# Design review: an antibody Fv against an actinomycete DUF3107 protein

The starting design was a 222-residue antibody Fv with no reliably predicted position on its target, the DUF3107 domain-containing protein from Actinomycetes bacterium. All structures and outcomes here were computed, and none was measured by experiment.

Target sequence: MAEDNDRIRMELAFDGGQIISALVNAAAADDLEKALSGSPDGVFTLDADDGSFVIPLRRVVYVKRFSREMQIGFAGSLS

Starting design: VH: EVQLQQSGPELVKPGASVKMSCKASGYASSIHFNHWVKQKPGQGLEWIGYINPQNGEAKYNEKFKGKATLTSDKSSSTAYMELSSLTSEDSAVYYCARSSTMHYWGQGTLVTVSA VL: DIVMTQSPATLSVTPGDRVSLSCRASQSIEDELHWYRQKSHESPRLLIKYASSRASGIPSRFSGSGSGSDFTLSINSVEPEDVGVYYCQNSYEDPQTFGSGTKLEIK

Predicted complex (target, then binder):
């Protein structure tokens, strides 16, 4: 990808204790959060830089969206 | 980059139906909500509804229930809207937009209902 | 339905002016307010999502503020390309209503 300006880092936690972290399109992250707030049945396909996840929505305990500064791999920036 | 291509303009008679399409390309498999928006000439934007092509679930503005029917084909990344029982009040540009925040927009489909 | 009230209806400005566009929801919508600009003969374009987050590719002169029921879109130095109609939109509940728009003109 030549341009990553709309990528964000998310964590997804599952009810078995598994946690995944992925860089995803910001609009796709918005849609995942929308899907969880509605009728969380079935699966959600989430494309990340290292592959696609097929996520059973009823197994998700929480999602965490990281701030833009924390998610893009800028070294050392804490403010 | 996600791009939305809508079907071409339609000139139709009152009482007829029209079905228009919105085909997504690019990263669209992860952008799950397809919205439809109406804009009459010189007027504002009016939300019609959305469809989630992953599960076929559609939600409608009550004003458009019975007028608009939303369907989708996830294998081709295409959403459809059918407008029925057309009147002159249905003459408008109809936009599709994807993402729950309507980040990606099609170019619009002009529908003209002419007696 | 949540009514989105935008003011002013028309705003005539000189390039370089700082402007503020108002949007009020008829009930609290938390931060589920989004701003779009539509240039003549074009599709709408997302500017700000969730009240204050600029969409990708949107110039930094655009900013959004507010929460609850009162929201503002600010342009800190208007450019001629900013001419168009600006819409706010609620996503808090269905129907996801738009405001009537604010037309920005260069005088």
């Amino acid at each position: 990808m030549a341009e990553d300006n709309d990528r964000i880092r998310m964590e997804l936690a599952f009810d078995g204790g598994q946690i995944i972290s992925a860089l995803v399109n910001a609009a796709a992250a918005d849609d995942l959060e929308k899907a969880l707030s509605g009728s969380p049945d079935g699966v959600f396909t989430l494309d990340a830089d290292d592959g696609s996840f097929v996520i059973p929505l009823r197994r998700v305990v929480y999602v965490k969206r990281f701030s833009r500064e924390m998610q893009i791999g800028f070294a050392g920036s804490l403010s | 980059e996600v791009q939305l291509q809508q079907s071409g303009p339609e000139l139709v008679k009152p009482g007829a139906s029209v079905k228009m399409s919105c085909k997504a390309s690019g990263y669209a498999s992860s952008i799950h909500f397809n919205h439809w928006v109406k804009q009459k000439p010189g007027q504002g934007l009016e939300w019609i509804g959305y469809i989630n092509p992953q599960n076929g679930e559609a939600k409608y503005n009550e004003k458009f229930k019975g007028k608009a029917t939303l369907t989708s084909d996830k294998s081709s990344s295409t959403a459809y809207m059918e407008l029925s029982s057309l009147t002159s009040e249905d003459s408008a540009v109809y936009y599709c937009a994807r993402s729950s925040t309507m980040h990606y927009w099609g170019q619009g489909t002009l529908v003209t209902v002419s007696a | 339905d949540i009514v989105m009230t935008q003011s002013p209806a028309t705003l005539s400005v000189t390039p370089g002016d700082r402007v503020s566009l108002s949007c009020r929801a008829s009930q609290s919508i938390e931060d589920e307010l989004h701003w779009y600009r539509q240039k003549s003969h074009e599709s709408p374009r997302l500017l700000i999502k969730y009240a204050s987050s600029r969409a990708s590719g949107i110039p930094s002169r655009f900013s959004g503020s507010g929460s609850g029921s009162d929201f503002t879109l600010s342009i800190n130095s208007v450019e001629p390309e900013d001419v168009g109609v600006y819409y706010c939109q609620n996503s808090y509940e269905d129907p996801q209503t738009f405001g009537s728009g604010t037309k920005l003109e260069i005088k």

Numbering runs sequentially along each chain and follows no antibody scheme. Binder residues are marked VH or VL, and unmarked residues belong to the target. Each trial was compared with the baseline, the best design up to that point.

## Trial 1: VH S99N/S100N

VH S99N/S100N rendered the binder less potent in predicted binding. Two CDR-H3 serines became larger amides, but neither version settled on the target, so contacts could not explain the loss. The starting design remained the baseline.

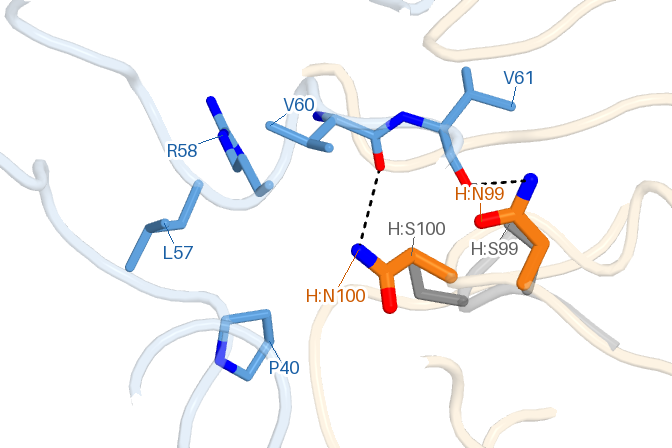
VH S99N/S100N, with the old binder laid onto the new pose, showing old side chains in gray, new ones in orange and target P40, L57, R58, V60 and V61 in blue. Dashes in these pictures mark polar contacts in a single prediction; the text goes by what most predictions agree on, which may be fewer bonds.

## Trial 2: VH S100A and VL Q96E

According to the structural model, VH S100A with VL Q96E increased binding, and the pair entered the baseline. A defined pose emerged on a target helix. VH A100 rested against D30 and K34 and hydrogen-bonded through its backbone to D31, while VL E96 in CDR-L3 formed a salt bridge with K34. A close fit and a complementary charge plausibly worked together, though neither swap was tested alone.

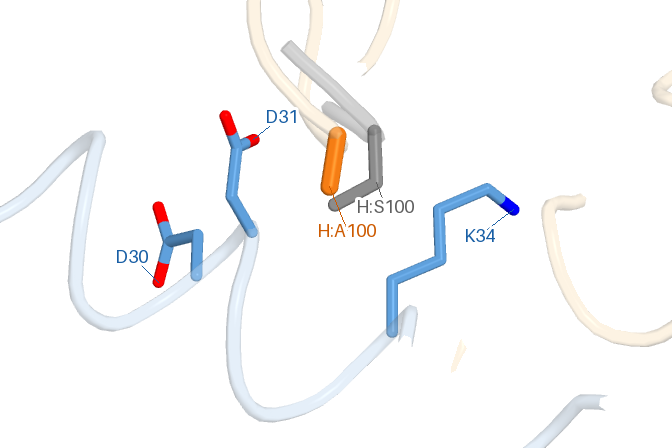
VH S100A beside target D30, D31 and K34.

## Trial 3: VH A100Q and VL D31W/K49V

With VH A100Q and VL D31W/K49V, predicted binding suffered badly, and the swaps were dropped. The pose became uncertain. In the baseline, VL D31 had formed a salt bridge with target R68, and framework VL K49 another with target D30. Hydrophobic replacements could supply neither, and glutamine may have been too long for the alanine's place against the helix.

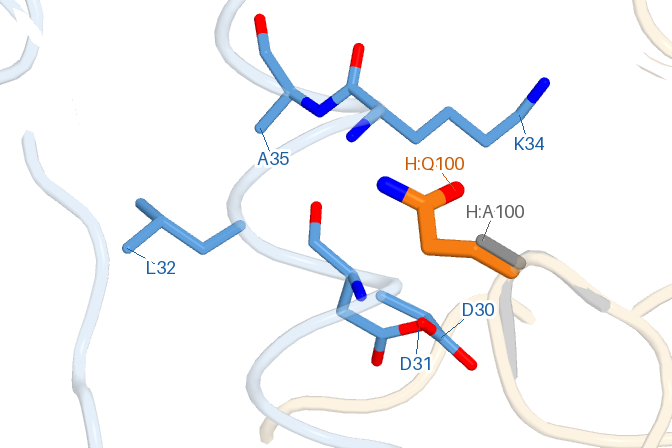
VH A100Q laid onto the earlier pose, near target D30, D31 and K34.

## Trial 4: VL S56K

As a variant of the baseline, VL S56K was a stronger predicted binder and was kept. This CDR-L2 position traded a hydrogen bond to D6 for packing against it, and lysine's charge probably suited that acidic loop. Elsewhere, VH F33 gained a backbone hydrogen bond to D31, and VH H103 met A27.

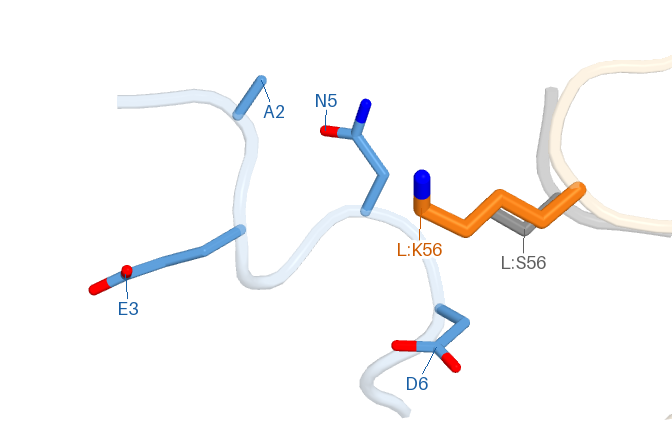
VL S56K beside target A2, E3, N5 and D6.

## Trial 5: VH T101Y and VL E96Q

Once the binder took on VH T101Y and VL E96Q, its predicted engagement was severely impaired, so the baseline stood. No dependable pose remained. The VL reversion removed the charge paired with K34, while a bulky ring replaced the CDR-H3 threonine that had hydrogen-bonded to D30. Either could have unseated the Fv.

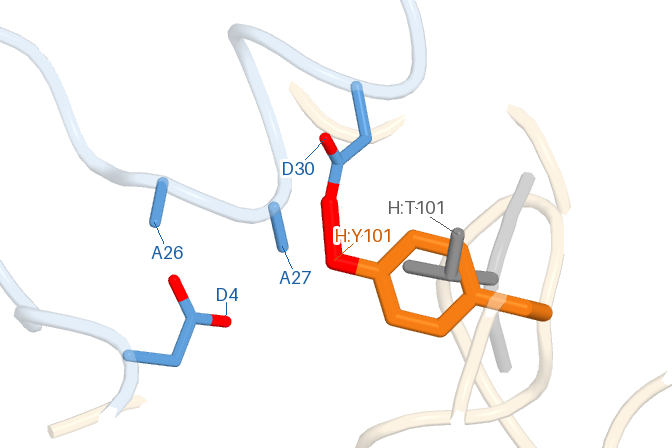
VH T101Y with target D4, A26, A27 and D30.

## Trial 6: VH Y50D/Y104Q and VL E96W

VH Y50D/Y104Q with VL E96W rendered the modelled binder far less potent, and the set was discarded. The Fv could no longer be placed reliably. VH Y50 and VL E96 had both engaged K34, by packing and by charge respectively, while VH Y104 had hydrogen-bonded to N25 and leaned on A27. Too much support was probably removed at once.

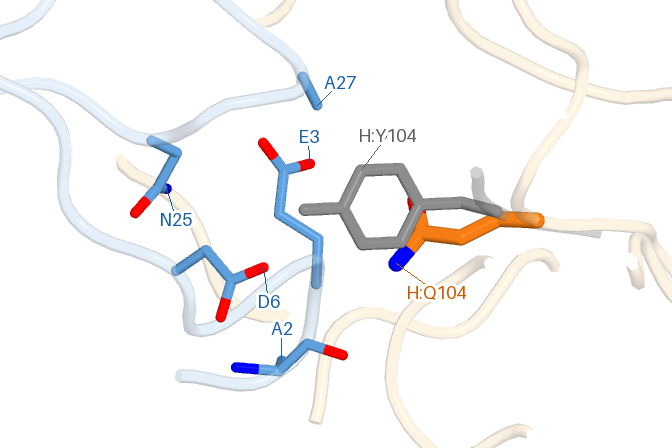
VH Y104Q with target D6, N25 and A27.

## Trial 7: VH T101I and VL E96A

In the structural model, VH T101I with VL E96A sharply decreased binding, and neither was kept. The pose was again unresolved. Isoleucine retained threonine's branching but lacked a hydroxyl for D30, and alanine offered K34 no charge. This echoed trial 5 without an aromatic ring, suggesting that lost polar contacts mattered, though the two positions remained confounded.

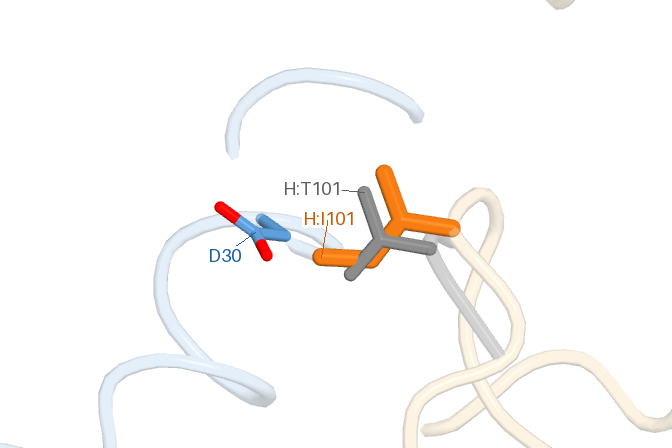
VH T101I laid onto the earlier pose, beside target D30.

## Trial 8: VL K49N

For VL K49N, predicted binding was essentially unaffected, and the baseline kept its lysine. The salt bridge to D30 became a hydrogen bond, and a positive charge near R65 disappeared, so cost and relief may have cancelled. VH H103 also gained contacts with A26 and D30, while VH T101 lost its packing against D30.

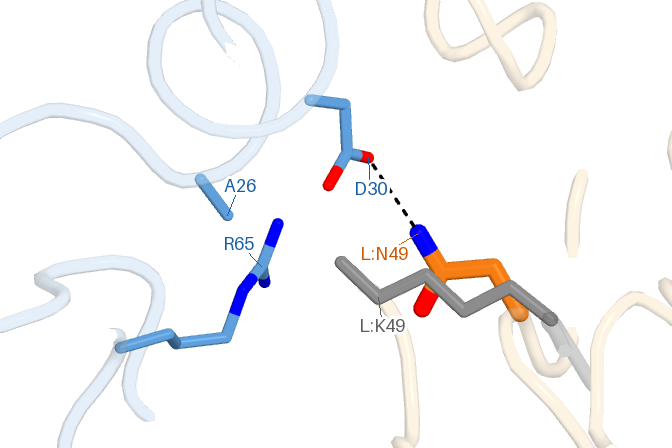
VL K49N with target A26, D30 and R65.

## Trial 9: VH S29K/H32I/A100N

The VH S29K/H32I/A100N variant was a much weaker predicted binder than the baseline and was set aside. In CDR-H1, VH K29 touched T45 but gave up the serine's hydrogen bond to D47, and VH I32 lay against D31 where histidine had met F44. VH N100 preserved the alanine's contacts, yet VH Y104 lost hold of N25 and A27. With losses spread over two loops, no single swap could be blamed.

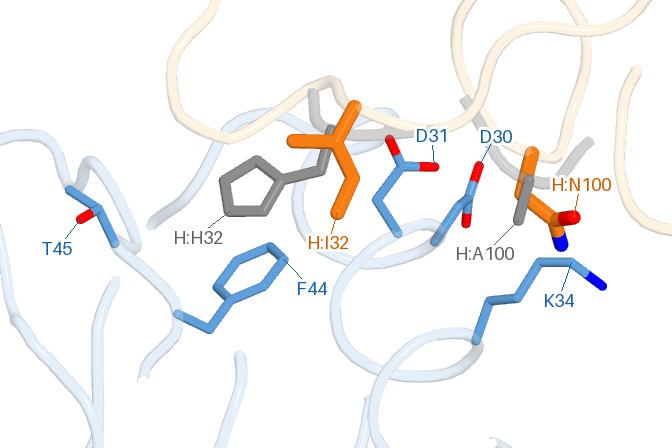
VH H32I/A100N with target D30, D31, K34, F44 and T45.

## Trial 10: VH Y104Q and VL Y50D

When the binder took on VH Y104Q and VL Y50D, its computed engagement was impaired, leaving the baseline unchanged. VH Q104 did not maintain the contacts with N25 and A27. VL D50 lost the tyrosine's packing against D30, whose like charge may have repelled it. The Fv shifted, and its CDR-H1 contacts rearranged.

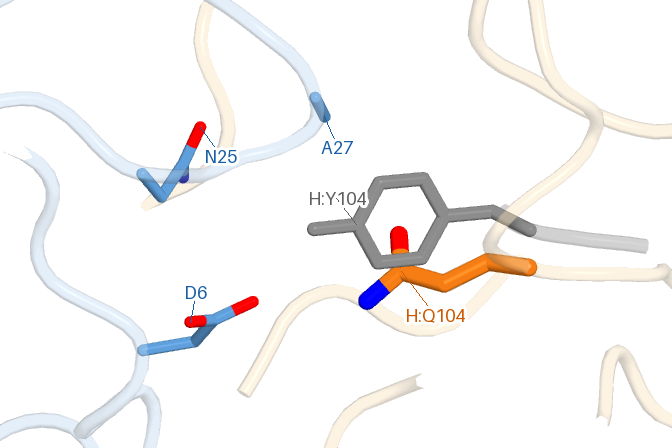
VH Y104Q near target D6, N25 and A27.

## Trial 11: VH S29D/F33L and VL Y50W

VH S29D/F33L with VL Y50W made the binder far less potent in prediction, and none was retained. The model found no convincing pose. Aspartate put a negative charge where serine had bonded to the acidic D47, a likely repulsion. Leucine removed a ring that had covered D31, K34 and A35, and tryptophan may have crowded D30.

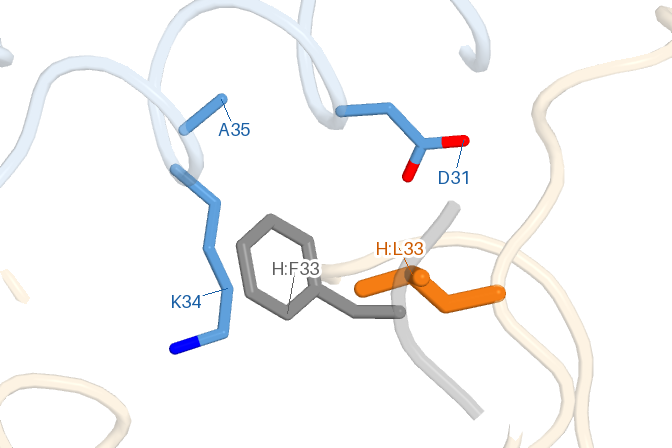
VH F33L with target D31, K34 and A35.

## Trial 12: VH H32A/P53T

According to the model, VH H32A/P53T increased binding, and both swaps joined the baseline. VH A32 kept the backbone hydrogen bond to D31 while giving up the histidine's contact with F44. VH position 53 in CDR-H2 had no lasting target contact before or after, but neighbouring VH Q54 now reached F44 and the T45 backbone, and VH S30 met L46. A smaller side chain or the loss of proline may have let these loops settle on the target strand, although CDR-H3 shed some packing.

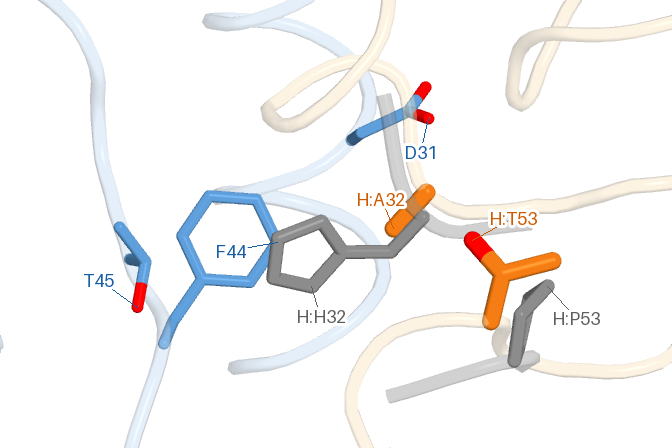
VH H32A/P53T with target D31, F44 and T45.

## Trial 13: VH S30F/S99T and VL S91N

With VH S30F/S99T and VL S91N, modelled binding suffered heavily, and the baseline held. VH S30 had hydrogen-bonded to the backbone of T45 and D47 and to the D47 side chain, whereas phenylalanine merely lay against D47. The neighbouring VH S29 and VH I31 lost contacts too. VH T99 exchanged a hydrogen bond to D31 for packing against A27, while VL position 91 only grazed K34 either way. The VH swaps therefore seemed the likelier causes.

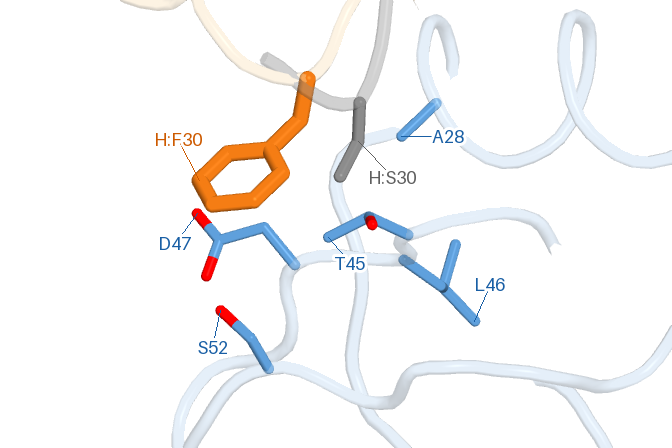
VH S30F with target A28, T45, L46, D47 and S52.

## Trial 14: VH S29R/F33Y/H103R

As a variant of the baseline, VH S29R/F33Y/H103R was a stronger predicted binder and was carried forward. VH R29 formed a salt bridge with D47, lay along T45 and hydrogen-bonded to S52. VH Y33 kept the ring against D31 and K34 and added a hydrogen bond to the A35 backbone. VH R103 reached A27, which the histidine no longer touched. Each swap added contacts, so the credit could not be divided.

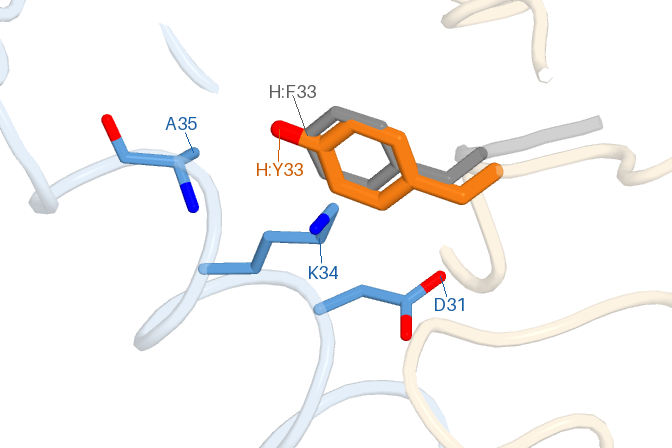
VH F33Y with target D31, K34 and A35.

## Trial 15: VH Y27L and VL D31S

When the binder took on VH Y27L and VL D31S, its expected engagement was impaired, and both were rejected. Neither position contacted the target consistently before or after. However, VH S30 lost its hydrogen bonds to T45 and D47, even as VH R29 gained a backbone bond to D47. VH Y27 may have supported the shape of CDR-H1, but that effect was not isolated.

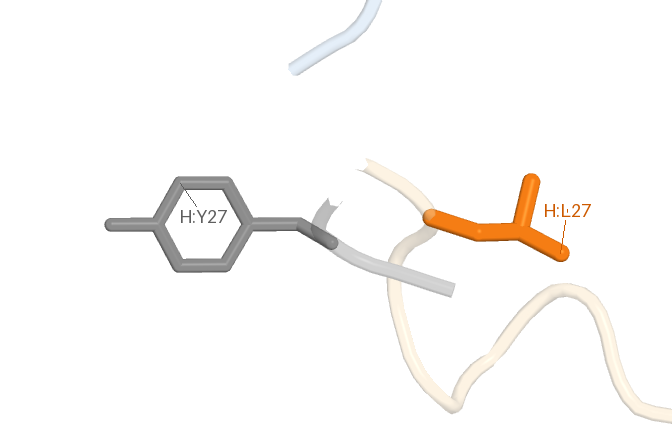
VH Y27L, with the old binder laid onto the new pose and no target residue near enough to draw.

## The resulting design

The best design came from trial 14 and carried VH S29R/H32A/F33Y/P53T/S100A/H103R and VL S56K/Q96E. Its predicted binding was far better than the starting design's, and its interface was modelled with confidence.

Final design: VH: EVQLQQSGPELVKPGASVKMSCKASGYARSIAYNHWVKQKPGQGLEWIGYINTQNGEAKYNEKFKGKATLTSDKSSSTAYMELSSLTSEDSAVYYCARSATMRYWGQGTLVTVSA VL: DIVMTQSPATLSVTPGDRVSLSCRASQSIEDELHWYRQKSHESPRLLIKYASSRAKGIPSRFSGSGSGSDFTLSINSVEPEDVGVYYCQNSYEDPETFGSGTKLEIK

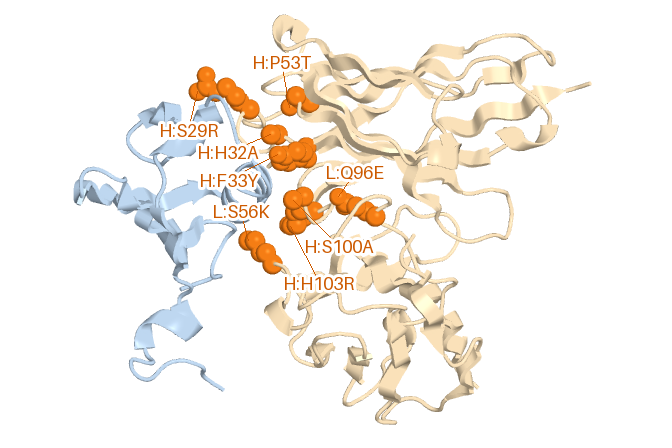
The final complex, with the target in pale blue, the binder in pale orange and side chains that differ from the start as orange spheres.

## What this target wants from a binder

The predictions favored a close, polar fit around the helix bearing D30, D31 and K34. Target K34 was best served by an acid at VL 96, with aromatic rings at VH 33 and VH 50. The two aspartates suited small CDR-H3 residues: hydroxyls at VH 99 and VH 101, with alanine between them. VL 49 could address D30 with either lysine or asparagine.

Along the strand from F44 to D47, the favored combination was arginine at VH 29, a small hydrogen-bonding serine at VH 30 and glutamine at VH 54, accompanied by VH A32 and VH T53. At the edges, VH Y104 bonded to N25, and lysine at VL 56 near D6 gave the only gain traced to a single swap.

The predictions disfavored variants that removed the VL 96 charge, enlarged VH 30 or VH 99 to 101, or placed acids opposite D30 or D47. Most of that evidence came from combined swaps. Positions away from direct contact, such as VH 27, also deserved caution, since they may have held the contacting loops in shape.